# Pairing with a strand edge on a plant subtilase fibronectin type-III domain

An exposed β-strand offers backbone groups that can hydrogen-bond to a partner strand, but water satisfies those groups too. A binder must therefore match the neighbouring side chains as well, and on this target they ranged from aromatic and aliphatic to charged. The target was the fibronectin type-III domain of a subtilisin-like protease from a flowering plant, and the binder was a 64-residue miniprotein.

Target sequence: MAIPSWENLSSNQGPSSFSFNRTVTNVGDANSSYEVEVVEPKRVSVMVKPITLEFTEMNQKKSYQVVFSKEGVGSLEFSEGHIKWYSGSKYEVRSPIAVIFKS

Starting binder: MSEYEKRFKDFAKKELKKDGDYEEIDMKITKDSDYQYTAKVIALSPKTKKIIEFLFYLAIIKDN

Computed backbone of the complex, before any changes:
């Protein structure tokens, strides 16, 4: 499912955590349920709220939040992960995540 | 274009190739804050001929 809207942005200023807010639109089956899978980048905790999005009609909008938190210390470079929303085995929407660590 | 924005664009292009050899039509990168970027990419699937919208995230984390 591809969703064109993502206008509401919020962030925690500073190094400990940040968040992205997303508003998505159901362009698939009217009744559908999506679950989230997260592959966390190294040294970063990723929390998605809520972990399920349920739609009861086409063009219905729902929102979720992705929160990034720094975990521990280590050699600083770059790490990668993603979040994935899936509905059964038929529909899948993947959003890659990049993290740059800066000193 | 900032160094972070350029690196994020390169990351997104690499992911499109890895994910299914998608052909980029348009890419819009938004700086959400000093620590957060989002990329919205419109791409063509060479296999299915469908146009798909992707969303990518970049976080910048300071170590101290």
């Amino acid at each position: 499912m591809a969703i064109p809207s993502w206008e509401n942005l919020s962030s925690n200023q500073g190094p400990s955590s940040f968040s992205f807010n997303r508003t998505v639109t159901n362009v698939g089956d009217a009744n559908s349920s999506y679950e989230v899978e997260v592959v966390e980048p190294k040294r970063v905790s990723v929390m998605v709220k809520p972990i399920t999005l349920e739609f009861t009609e086409m063009n219905q909008k729902k929102s979720y939040q992705v929160v990034f938190s720094k975990e521990g210390v280590g050699s600083l470079e770059f790490s990668e992960g993603h979040i994935k929303w899936y509905s059964g085995s038929k529909y899948e929407v993947r959003s890659p995540i990049a993290v740059i660590f800066k000193s | 274009m900032s160094e972070y924005e350029k690196r994020f664009k390169d990351f997104a292009k690499k992911e499109l190739k890895k994910d299914g050899d998608y052909e980029e039509i348009d890419m819009k990168i938004t700086k959400d804050s000093d620590y957060q970027y989002t990329a919205k990419v419109i791409a063509l699937s060479p296999k299915t001929k469908k146009i798909i919208e992707f969303l990518f995230y970049l976080a910048i984390i300071k170590d101290n």

All structures and binding outcomes described here were computational estimates, and none was measured.

In the starting model, the binder's third strand paired with the target's backbone from Ser95 to Lys102. The binder's first helix laid Phe11 across target Phe78, Pro96 and Ala98, and brought charged side chains up to target Glu80 and Arg94. Each mutant was built on the best design so far, the incumbent, and was carried forward only if it ranked higher.

## The pairing strand and its flanks

Y4Q/E53Y ranked worse than the starting design. On the binder's helix, Gln4 still touched target Ile100, though without a ring to cover it. On the third strand, Tyr53 reached target Trp6, whereas Glu53 had had no steady partner. Hydrogen bonds from binder Gln36 to target Ser19 and from binder Leu55 to target Ser95 disappeared. The new aromatic contact apparently did not compensate, but neither replacement could be blamed alone.

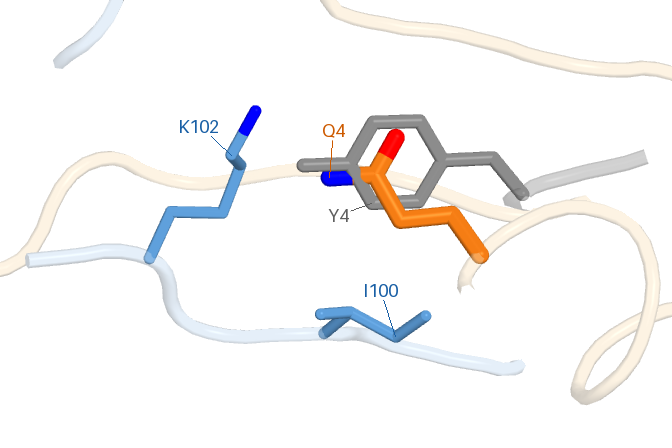
Y4Q beside target Ile100 and Lys102, with the old side chain in gray, the new one in orange and the target's residues in blue. Here and below, any dashes link polar atoms that lie close in one sampled model; the discussion ignores those that don't recur across predictions.

I60S was predicted to be neutral. Binder Ile60, in the pairing strand, had rested against target Lys102, while the small serine only grazed target Ile100. Binder Leu58 lost its hold on Ile100, but binder Phe8 gained contact with it and with target Ala98, which may have evened the balance.

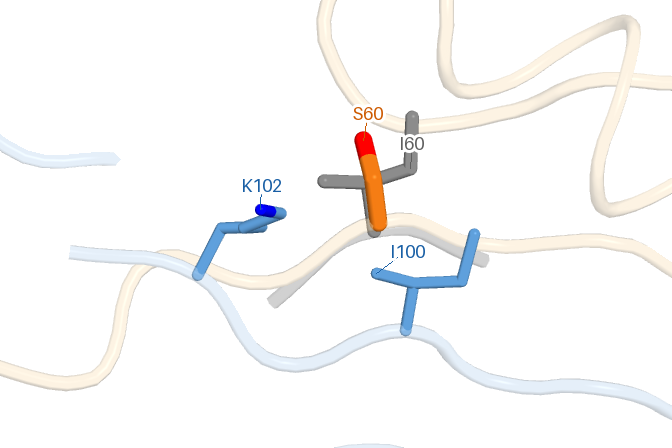
I60S with target Ile100 and Lys102.

Q36N/I61Y was expected to reduce affinity. Binder Ile61 had fitted among target Phe18, Lys70, Val99 and Phe101. Tyrosine kept those contacts and the strand pairing, reached target Ser16 and Val44, and hydrogen-bonded to the backbone of target Phe68. On the binder's second strand, the shorter Asn36 retained target Phe20 but lost Phe18 and the bond to Ser19. Either that loss or crowding by the tyrosine could have been responsible.

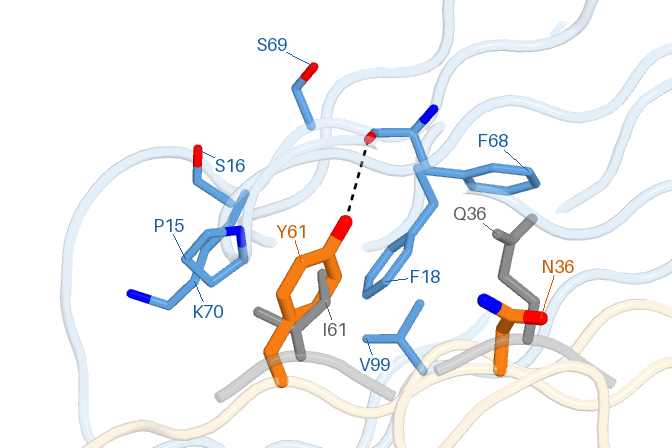
Q36N/I61Y among target Ser16, Phe18, Phe68, Lys70 and Val99.

E53K left the ranking about where it was. Neither glutamate nor lysine at this third-strand position made steady contact with the target, so the charge reversal probably had little to act on.

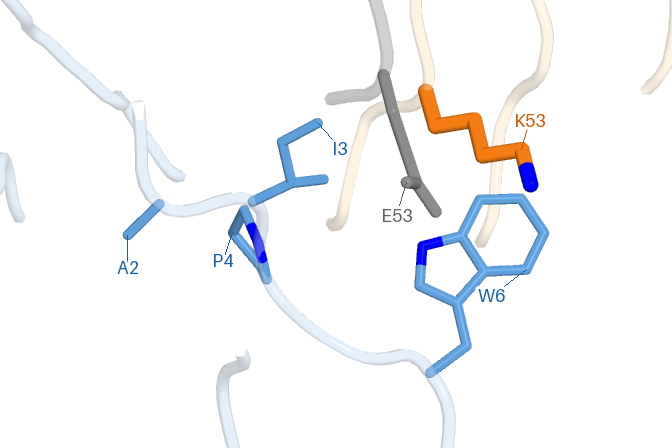
E53K near target Ile3, Pro4 and Trp6.

Y57L also made no appreciable difference to predicted affinity. Binder Tyr57 had spread over target Phe20, Arg22, Ser95 and Ile97. Leucine kept only the Phe20 side-chain contact, and binder Gln36 let go of target Phe18 and Ser19. The backbone hydrogen bonds to target Pro96 and Ala98 survived, however, suggesting that here the strand pairing mattered more than the ring.

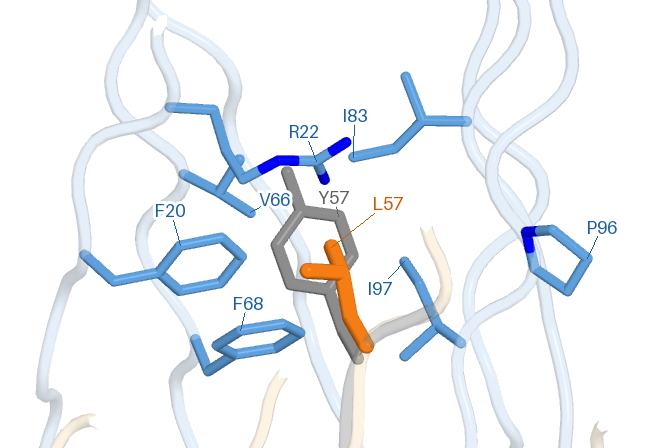
Y57L with target Phe20, Arg22, Pro96 and Ile97.

L58V, at the next position along the strand, was predicted to destabilize the complex. Binder Leu58 had covered target Ala98 and Ile100, but valine, a carbon shorter, merely brushed Ala98 and Phe20. Binder Phe8 picked up contacts with Ala98 and Ile100, and binder Arg7 with target Phe78, without rescuing the mutant. Valine suits β-strands well, so the likelier fault was insufficient reach across this nonpolar patch.

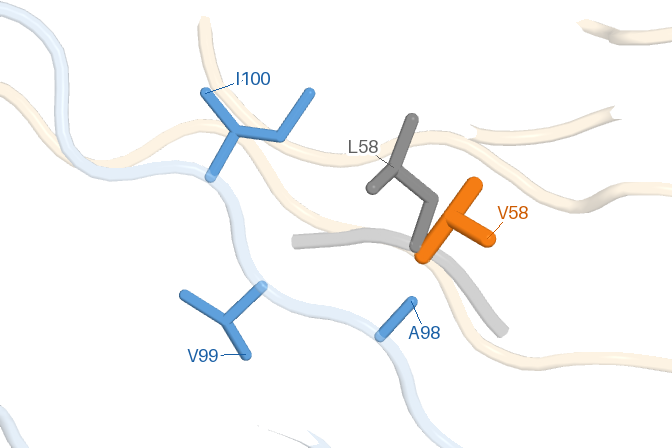
L58V opposite target Ala98, Val99 and Ile100.

Q36R ranked lower than the incumbent. Like the glutamine, binder Arg36 touched target Phe20 and hydrogen-bonded to the backbone of target Ser19. It no longer lay against target Phe18, however, and the bond between binder Leu55 and target Ser95 was lost. A long, charged side chain may have been harder to accommodate beside these rings than a neutral amide.

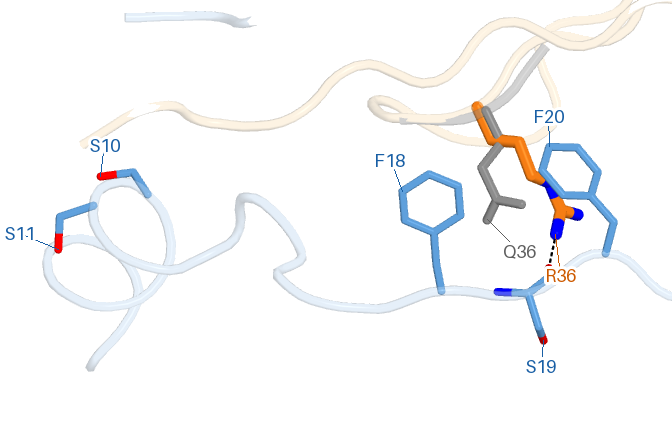
Q36R beside target Phe18, Ser19 and Phe20.

## The helix beside Glu80 and Arg94

E15A was predicted to be neither beneficial nor deleterious. Binder Glu15 had formed a salt bridge with target Arg94 and touched target Pro96, but it also sat close to the like charge of target Glu80. Alanine made none of these contacts, and binder Lys18 no longer approached Arg94. Attraction and repulsion were removed together and may have roughly cancelled.

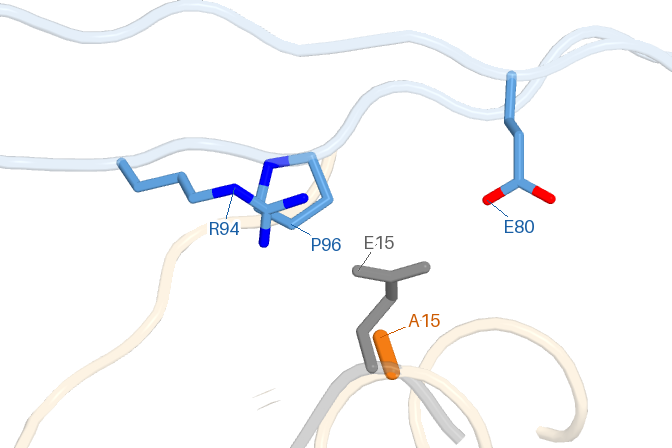
E15A facing target Glu80, Arg94 and Pro96.

K18E, a turn further along the helix, ranked level with the incumbent. It removed the positive charge that binder Lys18 had held near target Arg94, but the glutamate found no steady partner. The original repulsion was probably weak, as is common between flexible, solvated side chains.

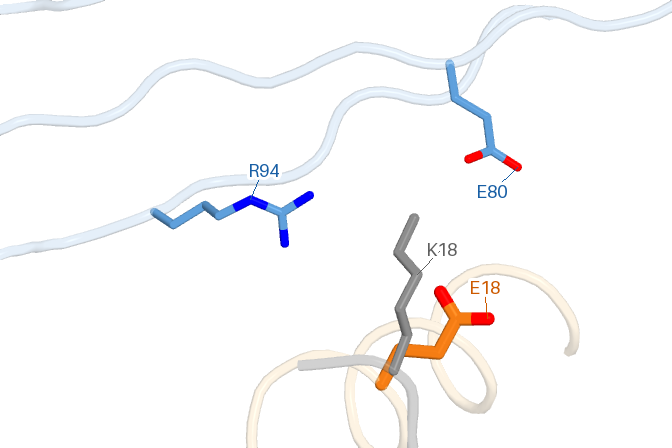
K18E near target Glu80 and Arg94.

## The binder's sheet and its margins

With K40Q, predicted affinity was essentially unchanged. Neither side chain at this second-strand position engaged the target steadily. Binder Tyr57 gained a contact with target Ile83, to no evident advantage.

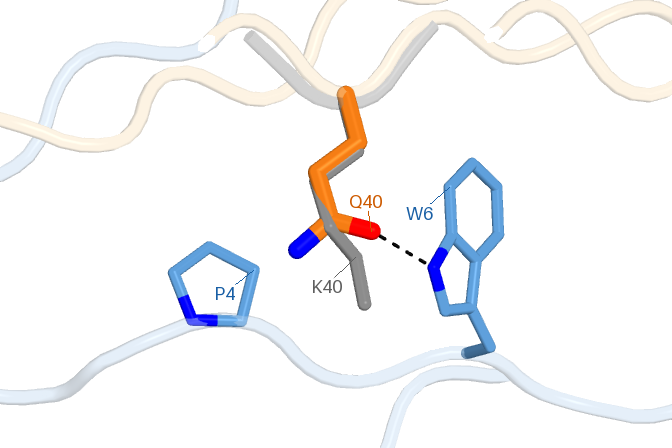
K40Q near target Pro4 and Trp6.

Q36N, taken alone, was predicted to be neutral. Binder Asn36 touched target Phe18 but gave up Phe20 and the hydrogen bond to Ser19, while binder Ile61 lost its own contact with Phe18. The Ser19 bond thus appeared dispensable. The result also pointed to Tyr61, alone or in combination with Asn36, as the liability in Q36N/I61Y.

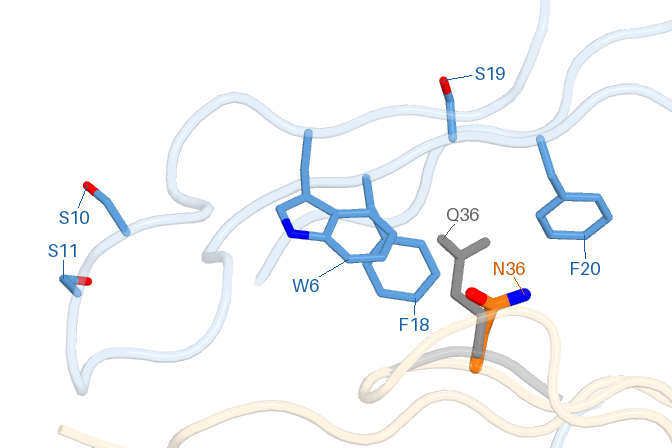
Q36N with target Phe18, Ser19 and Phe20.

A59N/N64E ranked far worse, and the mutant could not be placed on the target with any confidence. Binder Ala59 had occupied the middle of the pairing strand, its backbone bonded to target Ala98 and Ile100, whereas the terminal Asn64 had only skimmed target Lys70. Asparagine favours β-structure poorly and might have disturbed the pairing. Without a reliable model this remained conjecture, and an effect of Glu64 could not be excluded.

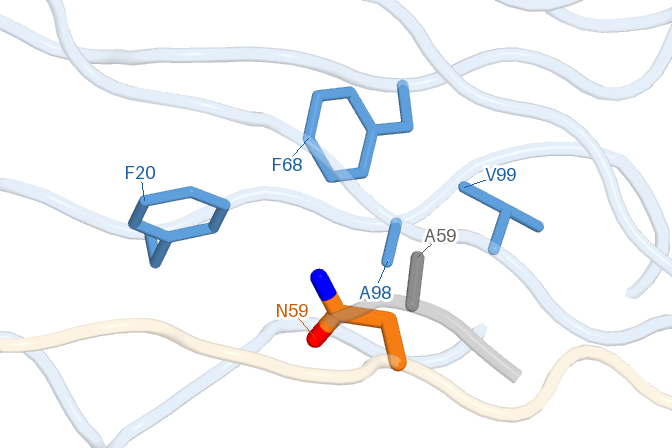
A59N amid target Phe20, Phe68, Ala98 and Val99.

T30S had no clear effect on the ranking. It removed a methyl group from the binder's first strand, where neither threonine nor serine had a lasting contact with the target.

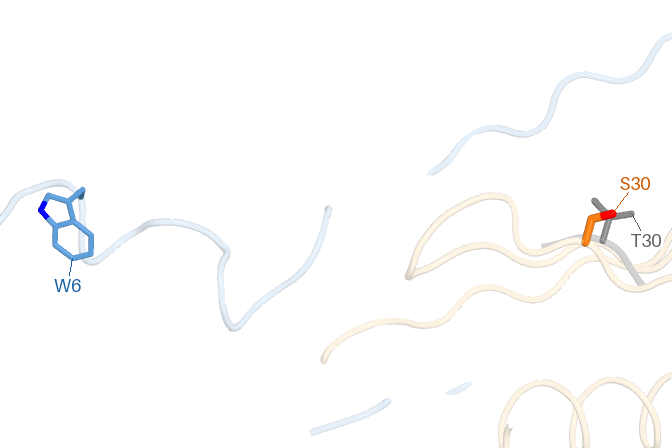
T30S and target Trp6.

E53N was expected to leave affinity unaltered. Asparagine, like glutamate and lysine before it, made no steady target contact. Binder position 53 had now accepted negative, positive and neutral polar side chains alike.

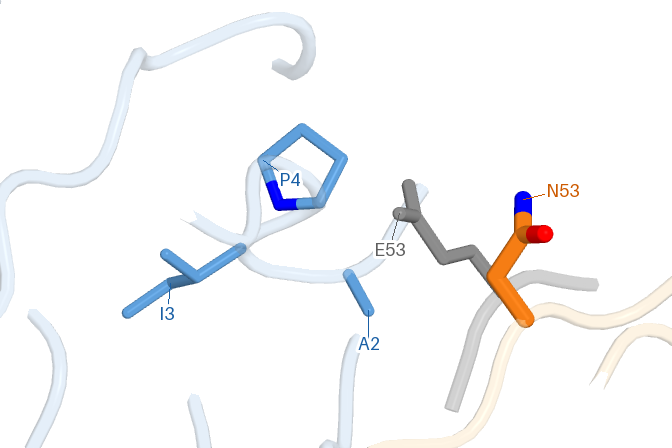
E53N near target Ala2, Ile3 and Pro4.

## The charged patch and the centre of the strand

K14R/E15Q was expected to enhance affinity, and it became the incumbent. Binder Lys14 had formed a salt bridge with target Glu80, whereas Arg14 only grazed target Phe78. Binder Gln15 kept the Pro96 contact and hydrogen-bonded to both target Glu80 and Arg94. An amide can donate to a carboxylate while accepting from a guanidinium, so it plausibly relieved the repulsion of Glu15 while retaining the interactions that alanine had forfeited. Neither replacement was tried singly, however, so the gain belonged to the pair.

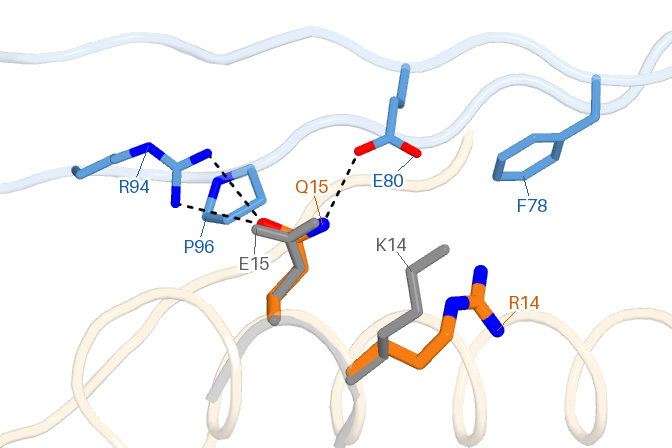
K14R/E15Q with target Phe78, Glu80, Arg94 and Pro96.

Q15M/Y57L was predicted to be deleterious relative to this new incumbent. Binder Met15 still touched target Pro96 but could not replace the hydrogen bonds to Glu80 and Arg94, although binder Arg14 now formed a salt bridge with Glu80. Binder Leu57 kept its backbone pairing and shed all of the tyrosine's packing, which in the incumbent extended to target Phe68 and Ile83. Binder Gln36 also lost target Phe18 and Ser19. Since Y57L had been tolerated earlier, the missing amide was a reasonable suspect, but the leucine also packed less than before and may have shared the cost.

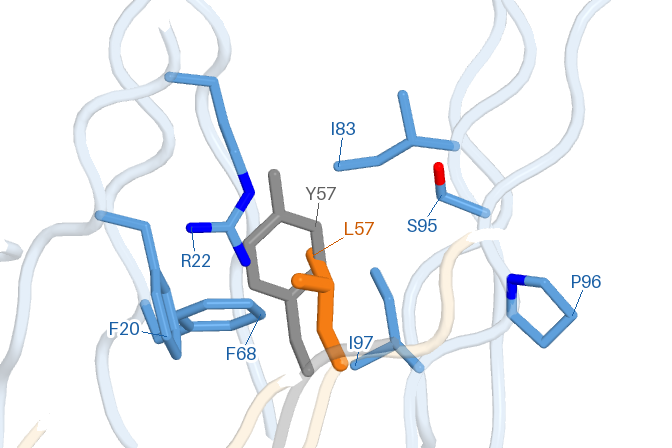
Y57L with target Phe20, Arg22, Phe68, Ile83 and Ile97.

F56Y/A59Q ranked about equal to the incumbent. Binder Tyr56 lay on target Pro96 as the phenylalanine had. Binder Gln59 preserved the backbone bonds to target Ala98 and Ile100 but lost the contact with target Phe68 that Ala59 made in the incumbent. Elsewhere, gains such as binder Leu58 on target Val99 accompanied losses at binder Arg7 and Gln36. A larger, polar side chain could evidently be accommodated at position 59, so polarity alone was unlikely to explain A59N/N64E.

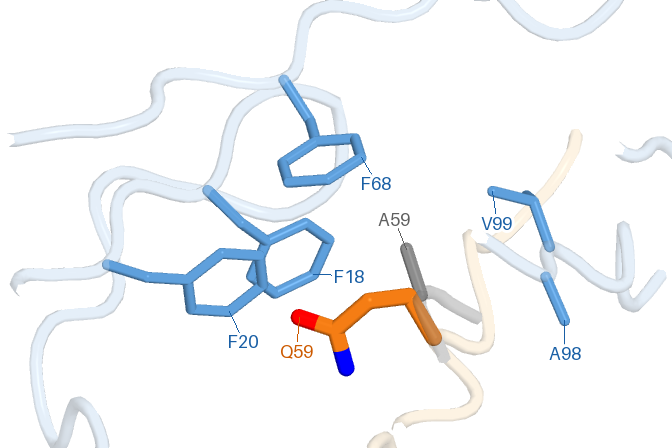
A59Q among target Phe18, Phe20, Phe68, Ala98 and Val99.

A59V was predicted to stabilize the complex and was carried forward. Binder Val59 kept the backbone pairing and the Phe68 contact, and it also reached target Phe18, while binder Thr38 settled against target Phe20. Valine is compact, nonpolar and well suited to a strand. It probably filled space between the target's rings that alanine had left open and that glutamine had not used.

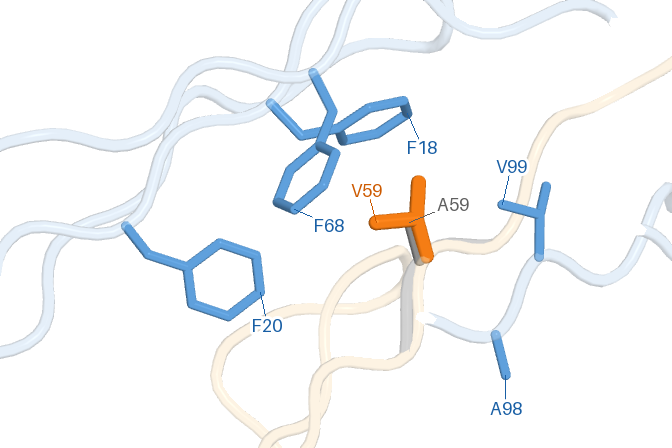
A59V among target Phe18, Phe20, Phe68, Ala98 and Val99.

F54Q brought no predicted change, and the incumbent was retained. Binder Phe54, early in the pairing strand, had hardly touched target Arg94. Glutamine hydrogen-bonded to that residue's backbone and contacted target Pro96, but at the strand's far end the bond between binder Lys62 and target Lys70 was lost. The changes may have offset each other.

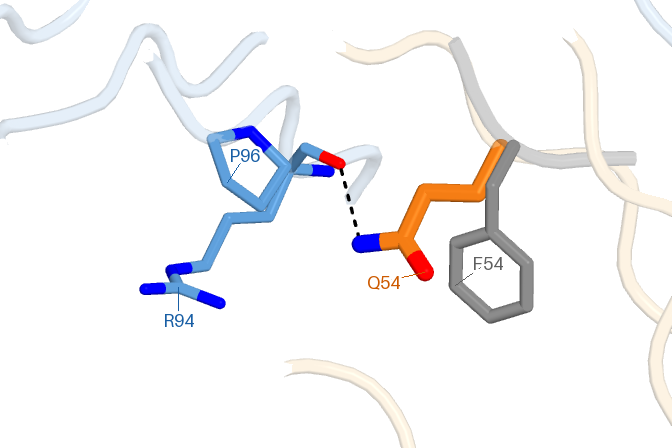
F54Q beside target Arg94 and Pro96.

## The interface as a whole

The best design carried K14R/E15Q/A59V. It ranked far higher than the starting design, and its interface was modelled with confidence.

Final binder: MSEYEKRFKDFAKRQLKKDGDYEEIDMKITKDSDYQYTAKVIALSPKTKKIIEFLFYLVIIKDN

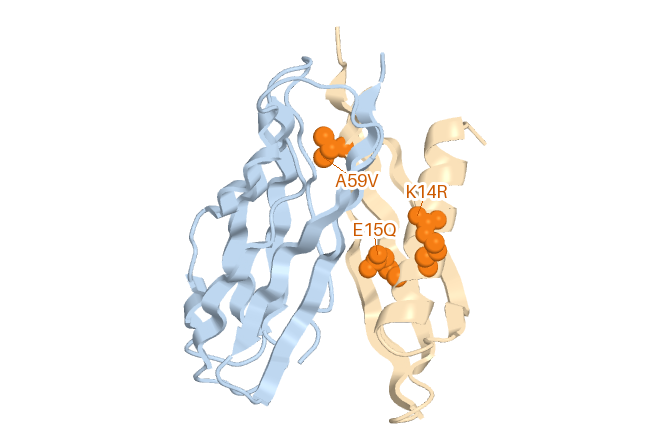
The whole final complex, with the target in pale blue, the binder in pale orange and the side chains that differ from the start as orange spheres.

The predictions favoured a binder strand paired with the target through the backbone of positions 55, 57, 59, 61 and 63, with closely fitted nonpolar side chains along it. The clearest preferences were for valine at 59, against target Phe18 and Phe68, and for leucine at 58, long enough to cover target Ala98 and Ile100. Isoleucine at 61 appeared preferable to tyrosine, while the ring at 57 could be spared in at least one setting.

On the binder's helix, the predictions favoured Gln15, introduced together with Arg14, as a neutral bridge between target Glu80 and Arg94. Binder Phe11 on the nonpolar patch, Asp19 against target Arg94 and Asp63 against target Arg43 remained part of the interface but were never varied. A neutral amide suited binder position 36, and positions 18, 30, 40, 53, 54 and 60 accepted polar replacements with little predicted effect.

The replacements to avoid on this evidence were valine at 58, arginine at 36 and the pairs Y4Q/E53Y, Q36N/I61Y, Q15M/Y57L and, above all, A59N/N64E. Added contacts were not enough in themselves: the predictions favoured side chains whose size and hydrogen-bonding groups matched the site while leaving the strand pairing intact.